Fitting an antibody Fv to a Mucilaginibacter four helix bundle protein

This site on a four helix bundle protein from Mucilaginibacter posed a mixed chemical problem. Phenylalanines and isoleucines lay among lysines, arginines and acidic residues, across both helices and loops, so a binder had to cover greasy surface without stranding buried charges.

Target sequence: MLKHNFRQFRIWTDSVDLSREVYLLTQKFSTEHRFGISSQLYRAAVSIPSNIAEGSARKSEKDFAHFLSISLGSAFELETQLIIAKQCNLATDADYDNLLNKVEVLQKQIKSFLYTISQ

Starting Fv: VH: EVQLVQSGAEVKKPGASVKVSCKASGYIDLDAINHWVRQAPGQGLEWIGGILPVFSKTKYRQKFQGRVTMTADTSTSTVYMELSSLRSEDTAVYYCAREEIVDSKNVPVDEMHVWGQGTLVTVSS VL: DVQVTQSPSSLSASVGDRVTITCRSSQSLENDDGFHSLSWYLHKPGKAPQLLIYEASKRASGVPDRFSGSGSGTDFTLTISSLQPEDFATYYCMQRIDWPDTFGQGTKVEIK

Predicted starting complex, target first:
Amino acid sequence: MLKHNFRQFRIWTDSVDLSREVYLLTQKFSTEHRFGISSQLYRAAVSIPSNIAEGSARKSEKDFAHFLSISLGSAFELETQLIIAKQCNLATDADYDNLLNKVEVLQKQIKSFLYTISQ
Amino acid sequence: EVQLVQSGAEVKKPGASVKVSCKASGYIDLDAINHWVRQAPGQGLEWIGGILPVFSKTKYRQKFQGRVTMTADTSTSTVYMELSSLRSEDTAVYYCAREEIVDSKNVPVDEMHVWGQGTLVTVSS
Amino acid sequence: DVQVTQSPSSLSASVGDRVTITCRSSQSLENDDGFHSLSWYLHKPGKAPQLLIYEASKRASGVPDRFSGSGSGTDFTLTISSLQPEDFATYYCMQRIDWPDTFGQGTKVEIK
Repeated sequence: MLKHNFRQFRIWTDSVDLSREVYLLTQKFSTEHRFGISSQLYRAAVSIPSNIAEGSARKSEKDFAHFLSISLGSAFELETQLIIAKQCNLATDADYDNLLNKVEVLQKQIKSFLYTISQ
Repeated sequence: EVQLVQSGAEVKKPGASVKVSCKASGYIDLDAINHWVRQAPGQGLEWIGGILPVFSKTKYRQKFQGRVTMTADTSTSTVYMELSSLRSEDTAVYYCAREEIVDSKNVPVDEMHVWGQGTLVTVSS
Repeated sequence: DVQVTQSPSSLSASVGDRVTITCRSSQSLENDDGFHSLSWYLHKPGKAPQLLIYEASKRASGVPDRFSGSGSGTDFTLTISSLQPEDFATYYCMQRIDWPDTFGQGTKVEIK
């Protein structure tokens, strides 16, 4: 059994990159949002790869699947917060469109992997 | 780009076993299926089975069930296929292939996009 | 197992010809998302198979525009609009709608 090398998951690598891009987006928001939606966006983004990494340390497929479900939930949370930020005009529409697409793709990757290991 | 390099040709007698290796130039992706496909002389391509390296989860085509074992070793970035109780009809070129996401814009699609060079296994008396 | 059957088994053609290969499945290859789990591969002796078309109609990266795929449900077609010297090979369709993955028997495209 492959153990503890969470850096070898494509979904981990992609979600780490997504977290970096979310961070860069929040740097475009005014400083009045630092402890509000900027912080929430970054926390939700970082939670995605963090739960993938934590799940990979578990002994069973069921425990891993549980953490992948939590990671997927964080991806839904991130999408919701990006939509809210877009509706509040905190940055330009172009700033959001690329990230919203990447979040949706990542959600589908996590769902697909979760389905595969649950069979 | 990831490359898959397979072990060299093998000559075996009926009843023996063969273990073919497939080494990736980088790390094995734990969430990507590694496939094995063969082609016997004058025949088409035949899927043998696959391994998802996380938890070494395997699926084998029914005709190979009980004779084939697939394993992965992340420390060496290598997957293996072992076929036992060899018969003359097992003479074939054996390919490994790794799934790679080929469409990430709408719905991620994994396809057998990266292939090893093939390993000829000859089973003869 | 889901069966896919190609037609023709072989054909002879000249450089510049339009070539059409069909693939028929024993059951629908449409998945829950409305895509078709049908791929096309090219295979030359001594070389690894090469992915040409995925999801029935999408070209893989680096595949020339002369290759196109079409079809839905159970009937699929690979078309080569103007055959080139490097296109003489055996072509396979493969289904992935249901385990196990299965290939068609192949279509050998030979020089006339």

All structures and binding outcomes here were predicted in silico, not measured. Binder residues carry HC or LC for heavy or light chain, and unprefixed residues are the target's. Numbering is sequential along each chain.

The first candidate combined HC Phe55 to Leu in CDR-H2 with LC Asp101 to Phe in CDR-L3. It was predicted to bind far more loosely than the starting Fv, which remained the working design. HC Phe55 had rested against Ser60, Glu61 and Phe64, while LC Asp101 had no stable contact. No reliable pose emerged, so lost aromatic packing was only a possible cause.

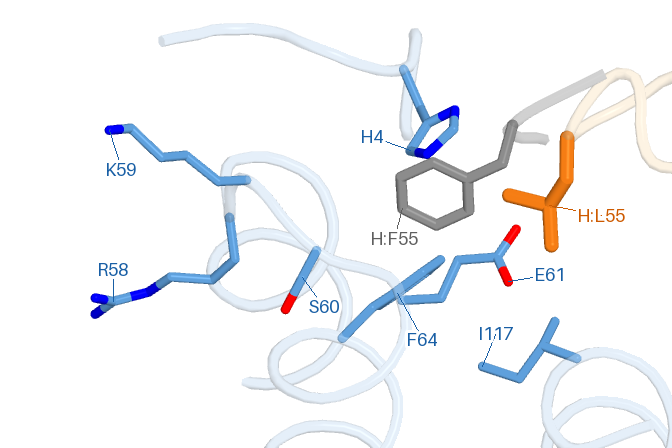
HC Phe55 to Leu near Ser60, Glu61 and Phe64, with the old side chain gray, the new one orange and target residues blue. Only one of the repeated predictions is pictured each time, with dashes for its possible hydrogen bonds; the discussion ignores those that don't recur across predictions.

Next came HC Asp29 to Lys, HC Val54 to Ile, HC Lys57 to Leu and HC Ser104 to Asn. Predicted binding dropped steeply. The complex could not be placed with confidence, but leucine could not have kept the salt bridge from HC Lys57 to Glu61, and HC Lys29 may have repelled Arg10.

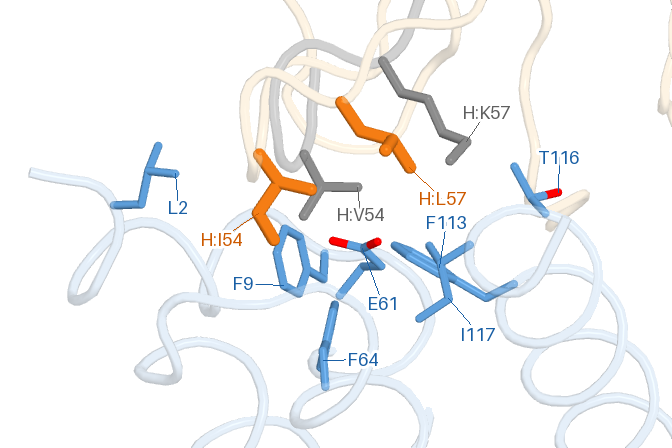
HC Val54 to Ile and HC Lys57 to Leu near Phe9, Glu61 and Phe64.

HC Pro53 to Val, alone, was computed to be far worse than the working design. The proline had no persistent target contact and the candidate had no dependable pose, so contacts offered no explanation. Proline's rigidity may have shaped CDR-H2.

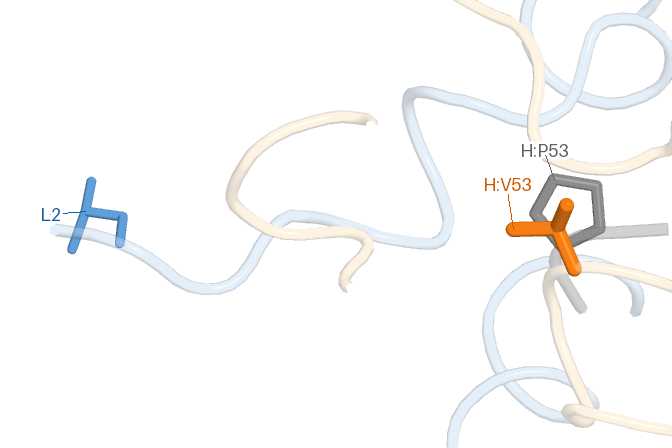
HC Pro53 to Val near Leu2.

The form with HC Asp29 to Tyr, HC Ile101 to Phe, HC Val102 to Thr and HC Asn106 to Gly was predicted to grip more tightly and became the working design. HC Tyr29 stayed against Arg10, and in CDR-H3, HC Phe101 reached Arg10 as well as Gln109. HC Gly106 gave up a backbone hydrogen bond to Lys108. HC Asp31 lost its salt bridge to Arg10, while LC Asp33 gained one to Lys111. Broader aromatic surfaces may have helped, though no edit was isolated.

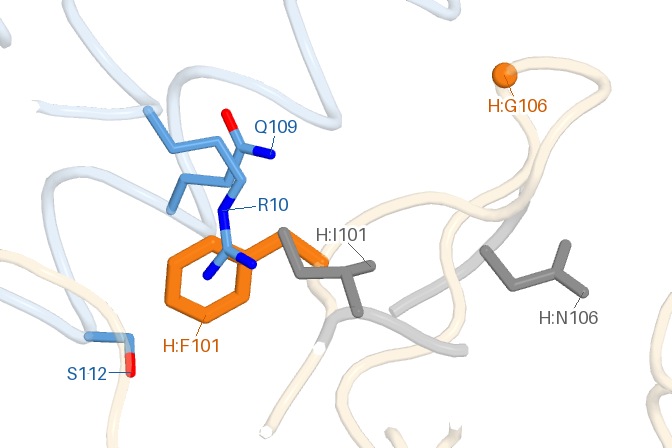
HC Ile101 to Phe and HC Asn106 to Gly, with Arg10, Gln109 and Ser112.

With HC Leu30 to Thr in CDR-H1 and LC Phe35 to Asp in CDR-L1, the binder was expected to be looser. LC Asp35 replaced packing on Lys108 with a salt bridge. HC Thr30 kept the backbone hydrogen bond to Gln8 but no longer covered His4 and Phe9, a loss that may have outweighed the new charge pair.

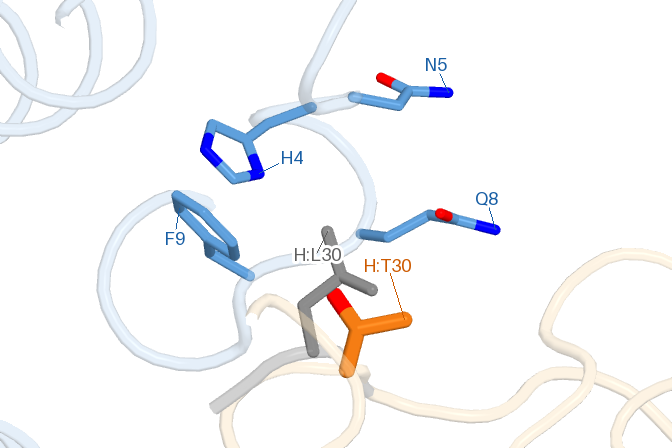
HC Leu30 to Thr near His4, Gln8 and Phe9.

Given HC Tyr29 to Trp, HC Asp31 to Thr, HC Phe101 to Ser and LC Phe35 to Tyr, modelled binding fell. HC Trp29 spread over more target surface, and LC Tyr35 hydrogen bonded to Glu104. However, HC Thr31 lost the hydrogen bonds to the Arg10 and Ile11 backbone, and HC Ser101 only grazed Arg10. The added contacts apparently could not compensate.

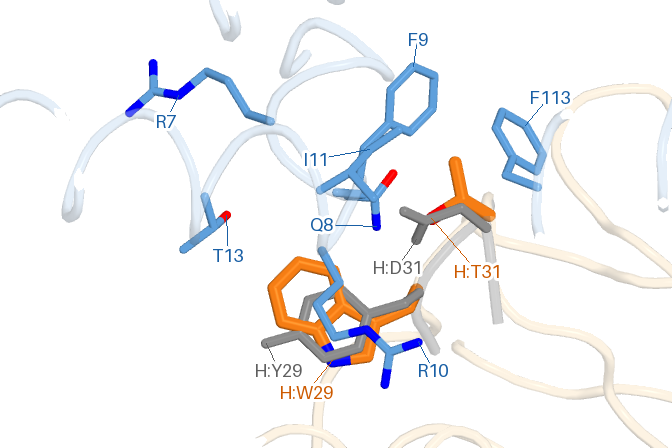
HC Asp31 to Thr and HC Tyr29 to Trp near Phe9, Arg10 and Ile11.

A candidate carrying HC Asp31 to Phe, HC Ala32 to Asp, HC Phe55 to Lys and HC Lys59 to Val was predicted to be much worse. It gave no trustworthy pose. Removing both the backbone-binding carboxylate and the ring against Phe64 was a plausible cause.

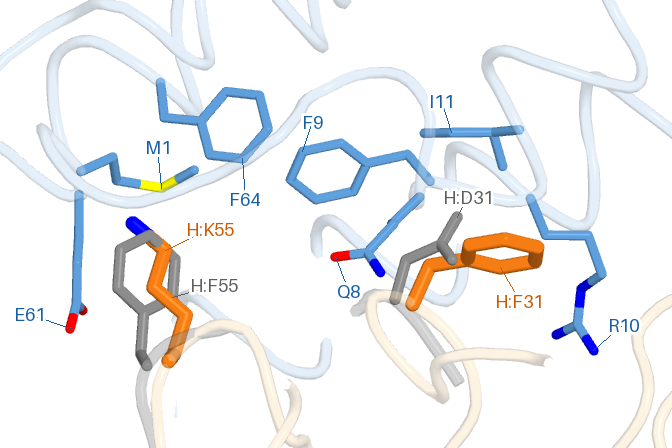
HC Asp31 to Phe and HC Phe55 to Lys, overlaid on the earlier pose, with Arg10, Ile11 and Phe64.

The form with HC Val54 to Ser and HC Glu99 to Gln was modelled as holding more tightly, and both edits were carried forward. HC Ser54 still touched His4 and Phe9 but left Phe113, and HC Gln99 lost a backbone hydrogen bond to Arg10. Meanwhile HC Thr102 gained a hydrogen bond to Arg10, and HC Phe101 shifted from Arg10 to Lys108. These trades did not clearly explain the gain.

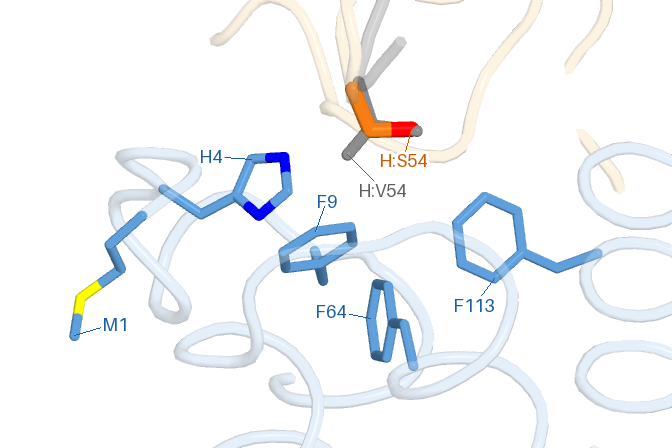
HC Val54 to Ser near His4, Phe9 and Phe113.

HC Phe101 to Asn was predicted to leave the binder looser than the working design. The ring had lain along Lys108, Gln109 and Ser112, whereas asparagine hydrogen bonded to Ser112 and the Gln109 backbone. Polar groups must shed water to make such bonds, so broad packing probably suited this helix better.

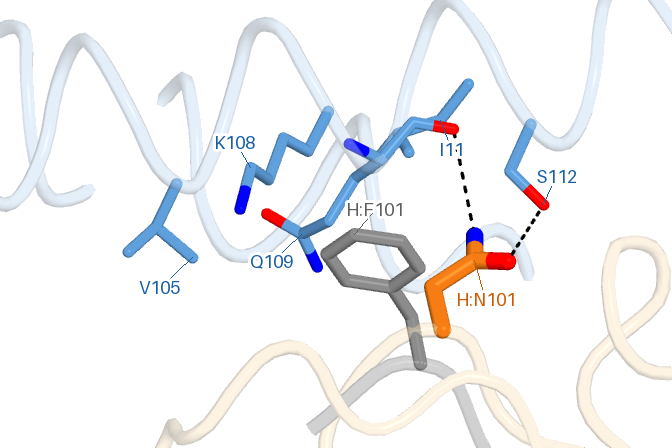
HC Phe101 to Asn near Lys108, Gln109 and Ser112.

With HC Thr102 to Val, computed binding stayed level, and threonine was retained. Its hydrogen bond to Arg10 gave way to one from the valine backbone, plus packing against Arg10 and Gln109. The hydroxyl therefore seemed dispensable.

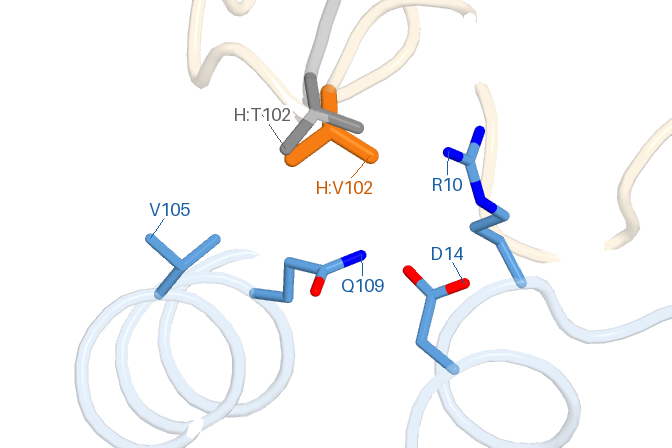
HC Thr102 to Val near Arg10 and Gln109.

Pairing HC Asp31 to Phe with HC Lys57 to Tyr gave a far worse prediction. No convincing pose was found. Phenylalanine could not hydrogen bond to the Arg10 and Ile11 backbone, nor tyrosine form a salt bridge with Glu61, and either loss could have mattered.

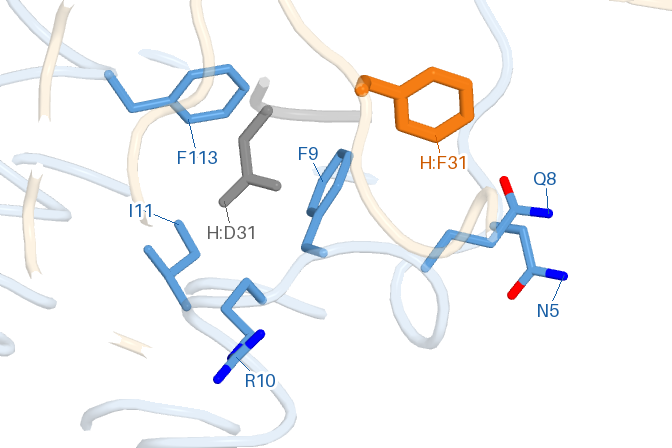
HC Asp31 to Phe near Phe9, Arg10 and Ile11.

The form with HC Tyr27 to Leu, HC Leu30 to Val, HC Phe55 to Ile and HC Asp110 to Ser was expected to grip far less tightly. HC Leu27 let go of Gln8, and HC Ser110 lost the hydrogen bond to Ser112. HC Ile55 still met Phe64, but neither it nor HC Val30 reached His4. Several smaller side chains together probably thinned the interface.

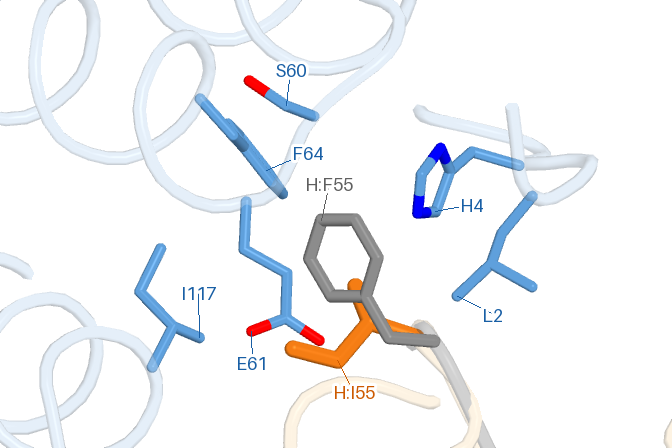
HC Phe55 to Ile near His4, Glu61 and Phe64.

Another candidate took HC Asp31 to Glu, HC Phe55 to Tyr, HC Phe101 to Asn and HC Gly106 to Met, and was predicted to be far looser. HC Glu31 preserved aspartate's contacts, HC Tyr55 lost Ser60, and HC Met106 reached Asp14. HC Asn101 had already been unfavorable alone, but the contacts did not account for so large a drop.

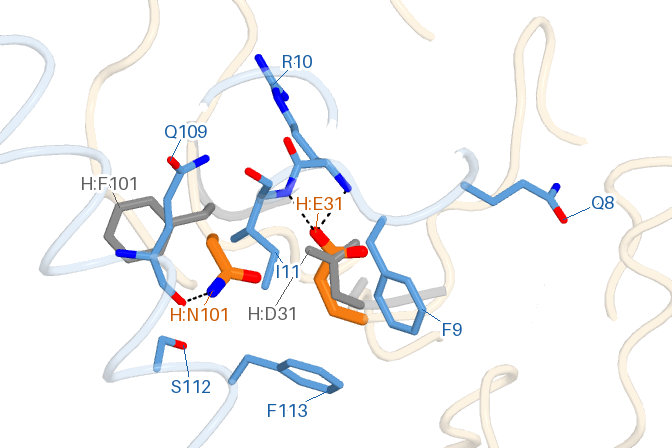
HC Asp31 to Glu and HC Phe101 to Asn, with Arg10, Ile11, Gln109 and Ser112.

With LC Phe35 to Asp alone, predicted binding rose, and the edit joined the working design. The phenylalanine had by then no lasting target contact, whereas aspartate formed a salt bridge with Lys108. HC Phe101 also moved from Lys108 onto Ile11 and Phe113, so both the lysine and the ring plausibly found better partners. This suggested that HC Thr30 had been the liability in the earlier pairing, although the background had since changed.

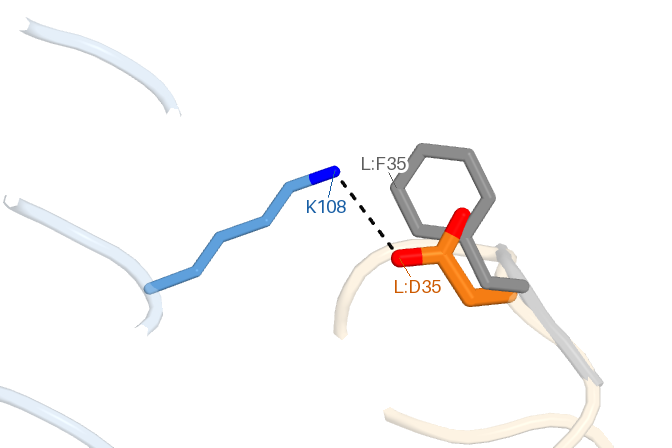
LC Phe35 to Asp beside Lys108, with the old binder overlaid on the new pose.

HC Leu30 to Thr, HC Asn34 to Ile, HC Pro53 to Val and HC Phe55 to Leu together were computed to be far worse. HC Thr30 again left His4 and Phe9, and HC Leu55 exchanged His4 and Ser60 for Ile117. The other two positions made no stable contact before or after, so any effect from them was presumably indirect.

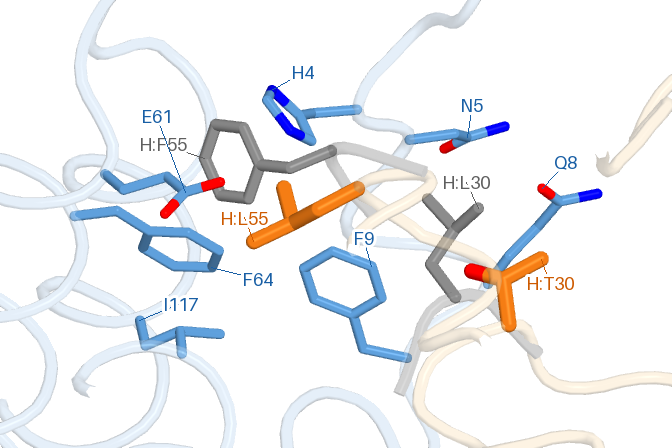
HC Phe55 to Leu and HC Leu30 to Thr near His4, Phe9 and Phe64.

The form with HC Tyr27 to His, HC Leu30 to Asn, HC Ile33 to Leu and HC Phe55 to Leu was predicted to grip less tightly. HC Asn30 added a hydrogen bond to Gln8, and HC Leu33 settled against Thr116. Against that, HC His27 lost Gln8, HC Asn30 lost His4 and Phe9, and HC Leu55 touched only Phe64 and Ile117. The lost packing seemed to dominate.

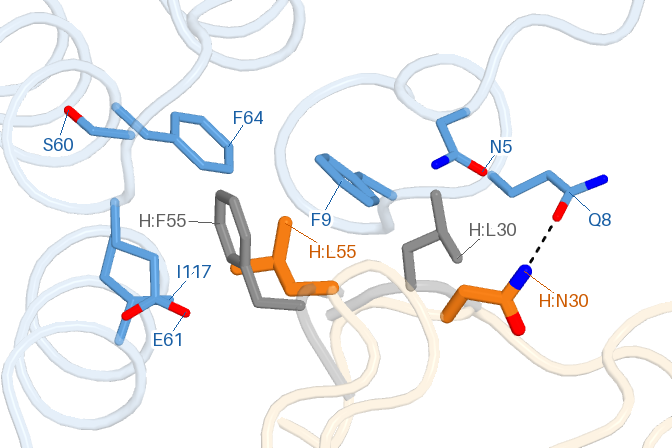
HC Phe55 to Leu and HC Leu30 to Asn near Gln8, Phe9 and Phe64.

The best design overall carried HC Tyr29, HC Ser54, HC Gln99, HC Phe101, HC Thr102, HC Gly106 and LC Asp35. It was predicted to bind far better than the start, with a confidently modelled interface.

Final Fv: VH: EVQLVQSGAEVKKPGASVKVSCKASGYIYLDAINHWVRQAPGQGLEWIGGILPSFSKTKYRQKFQGRVTMTADTSTSTVYMELSSLRSEDTAVYYCARQEFTDSKGVPVDEMHVWGQGTLVTVSS VL: DVQVTQSPSSLSASVGDRVTITCRSSQSLENDDGDHSLSWYLHKPGKAPQLLIYEASKRASGVPDRFSGSGSGTDFTLTISSLQPEDFATYYCMQRIDWPDTFGQGTKVEIK

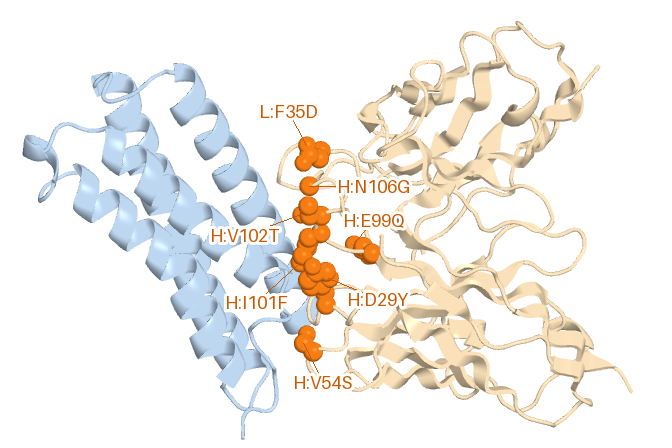
The final complex, with the target pale blue, the binder pale orange and side chains that differ from the start as orange spheres.

For this target, the predictions favored hydrophobic packing flanked by matched charges. The clearest evidence, from single edits, supported an aromatic ring at HC 101 against the Gln109 helix, an acid at LC 35 facing Lys108, and proline at HC 53, while HC 102 accepted threonine or valine. Combined edits pointed less directly to keeping HC Leu30 over His4 and Phe9, HC Asp31 on the Arg10 and Ile11 backbone, HC Phe55 against Phe64, and HC Lys57 opposite Glu61. The predictions disfavored trading packing at HC 30 or HC 101 for small polar side chains, along with every candidate that replaced HC Asp31, HC Phe55 or HC Lys57.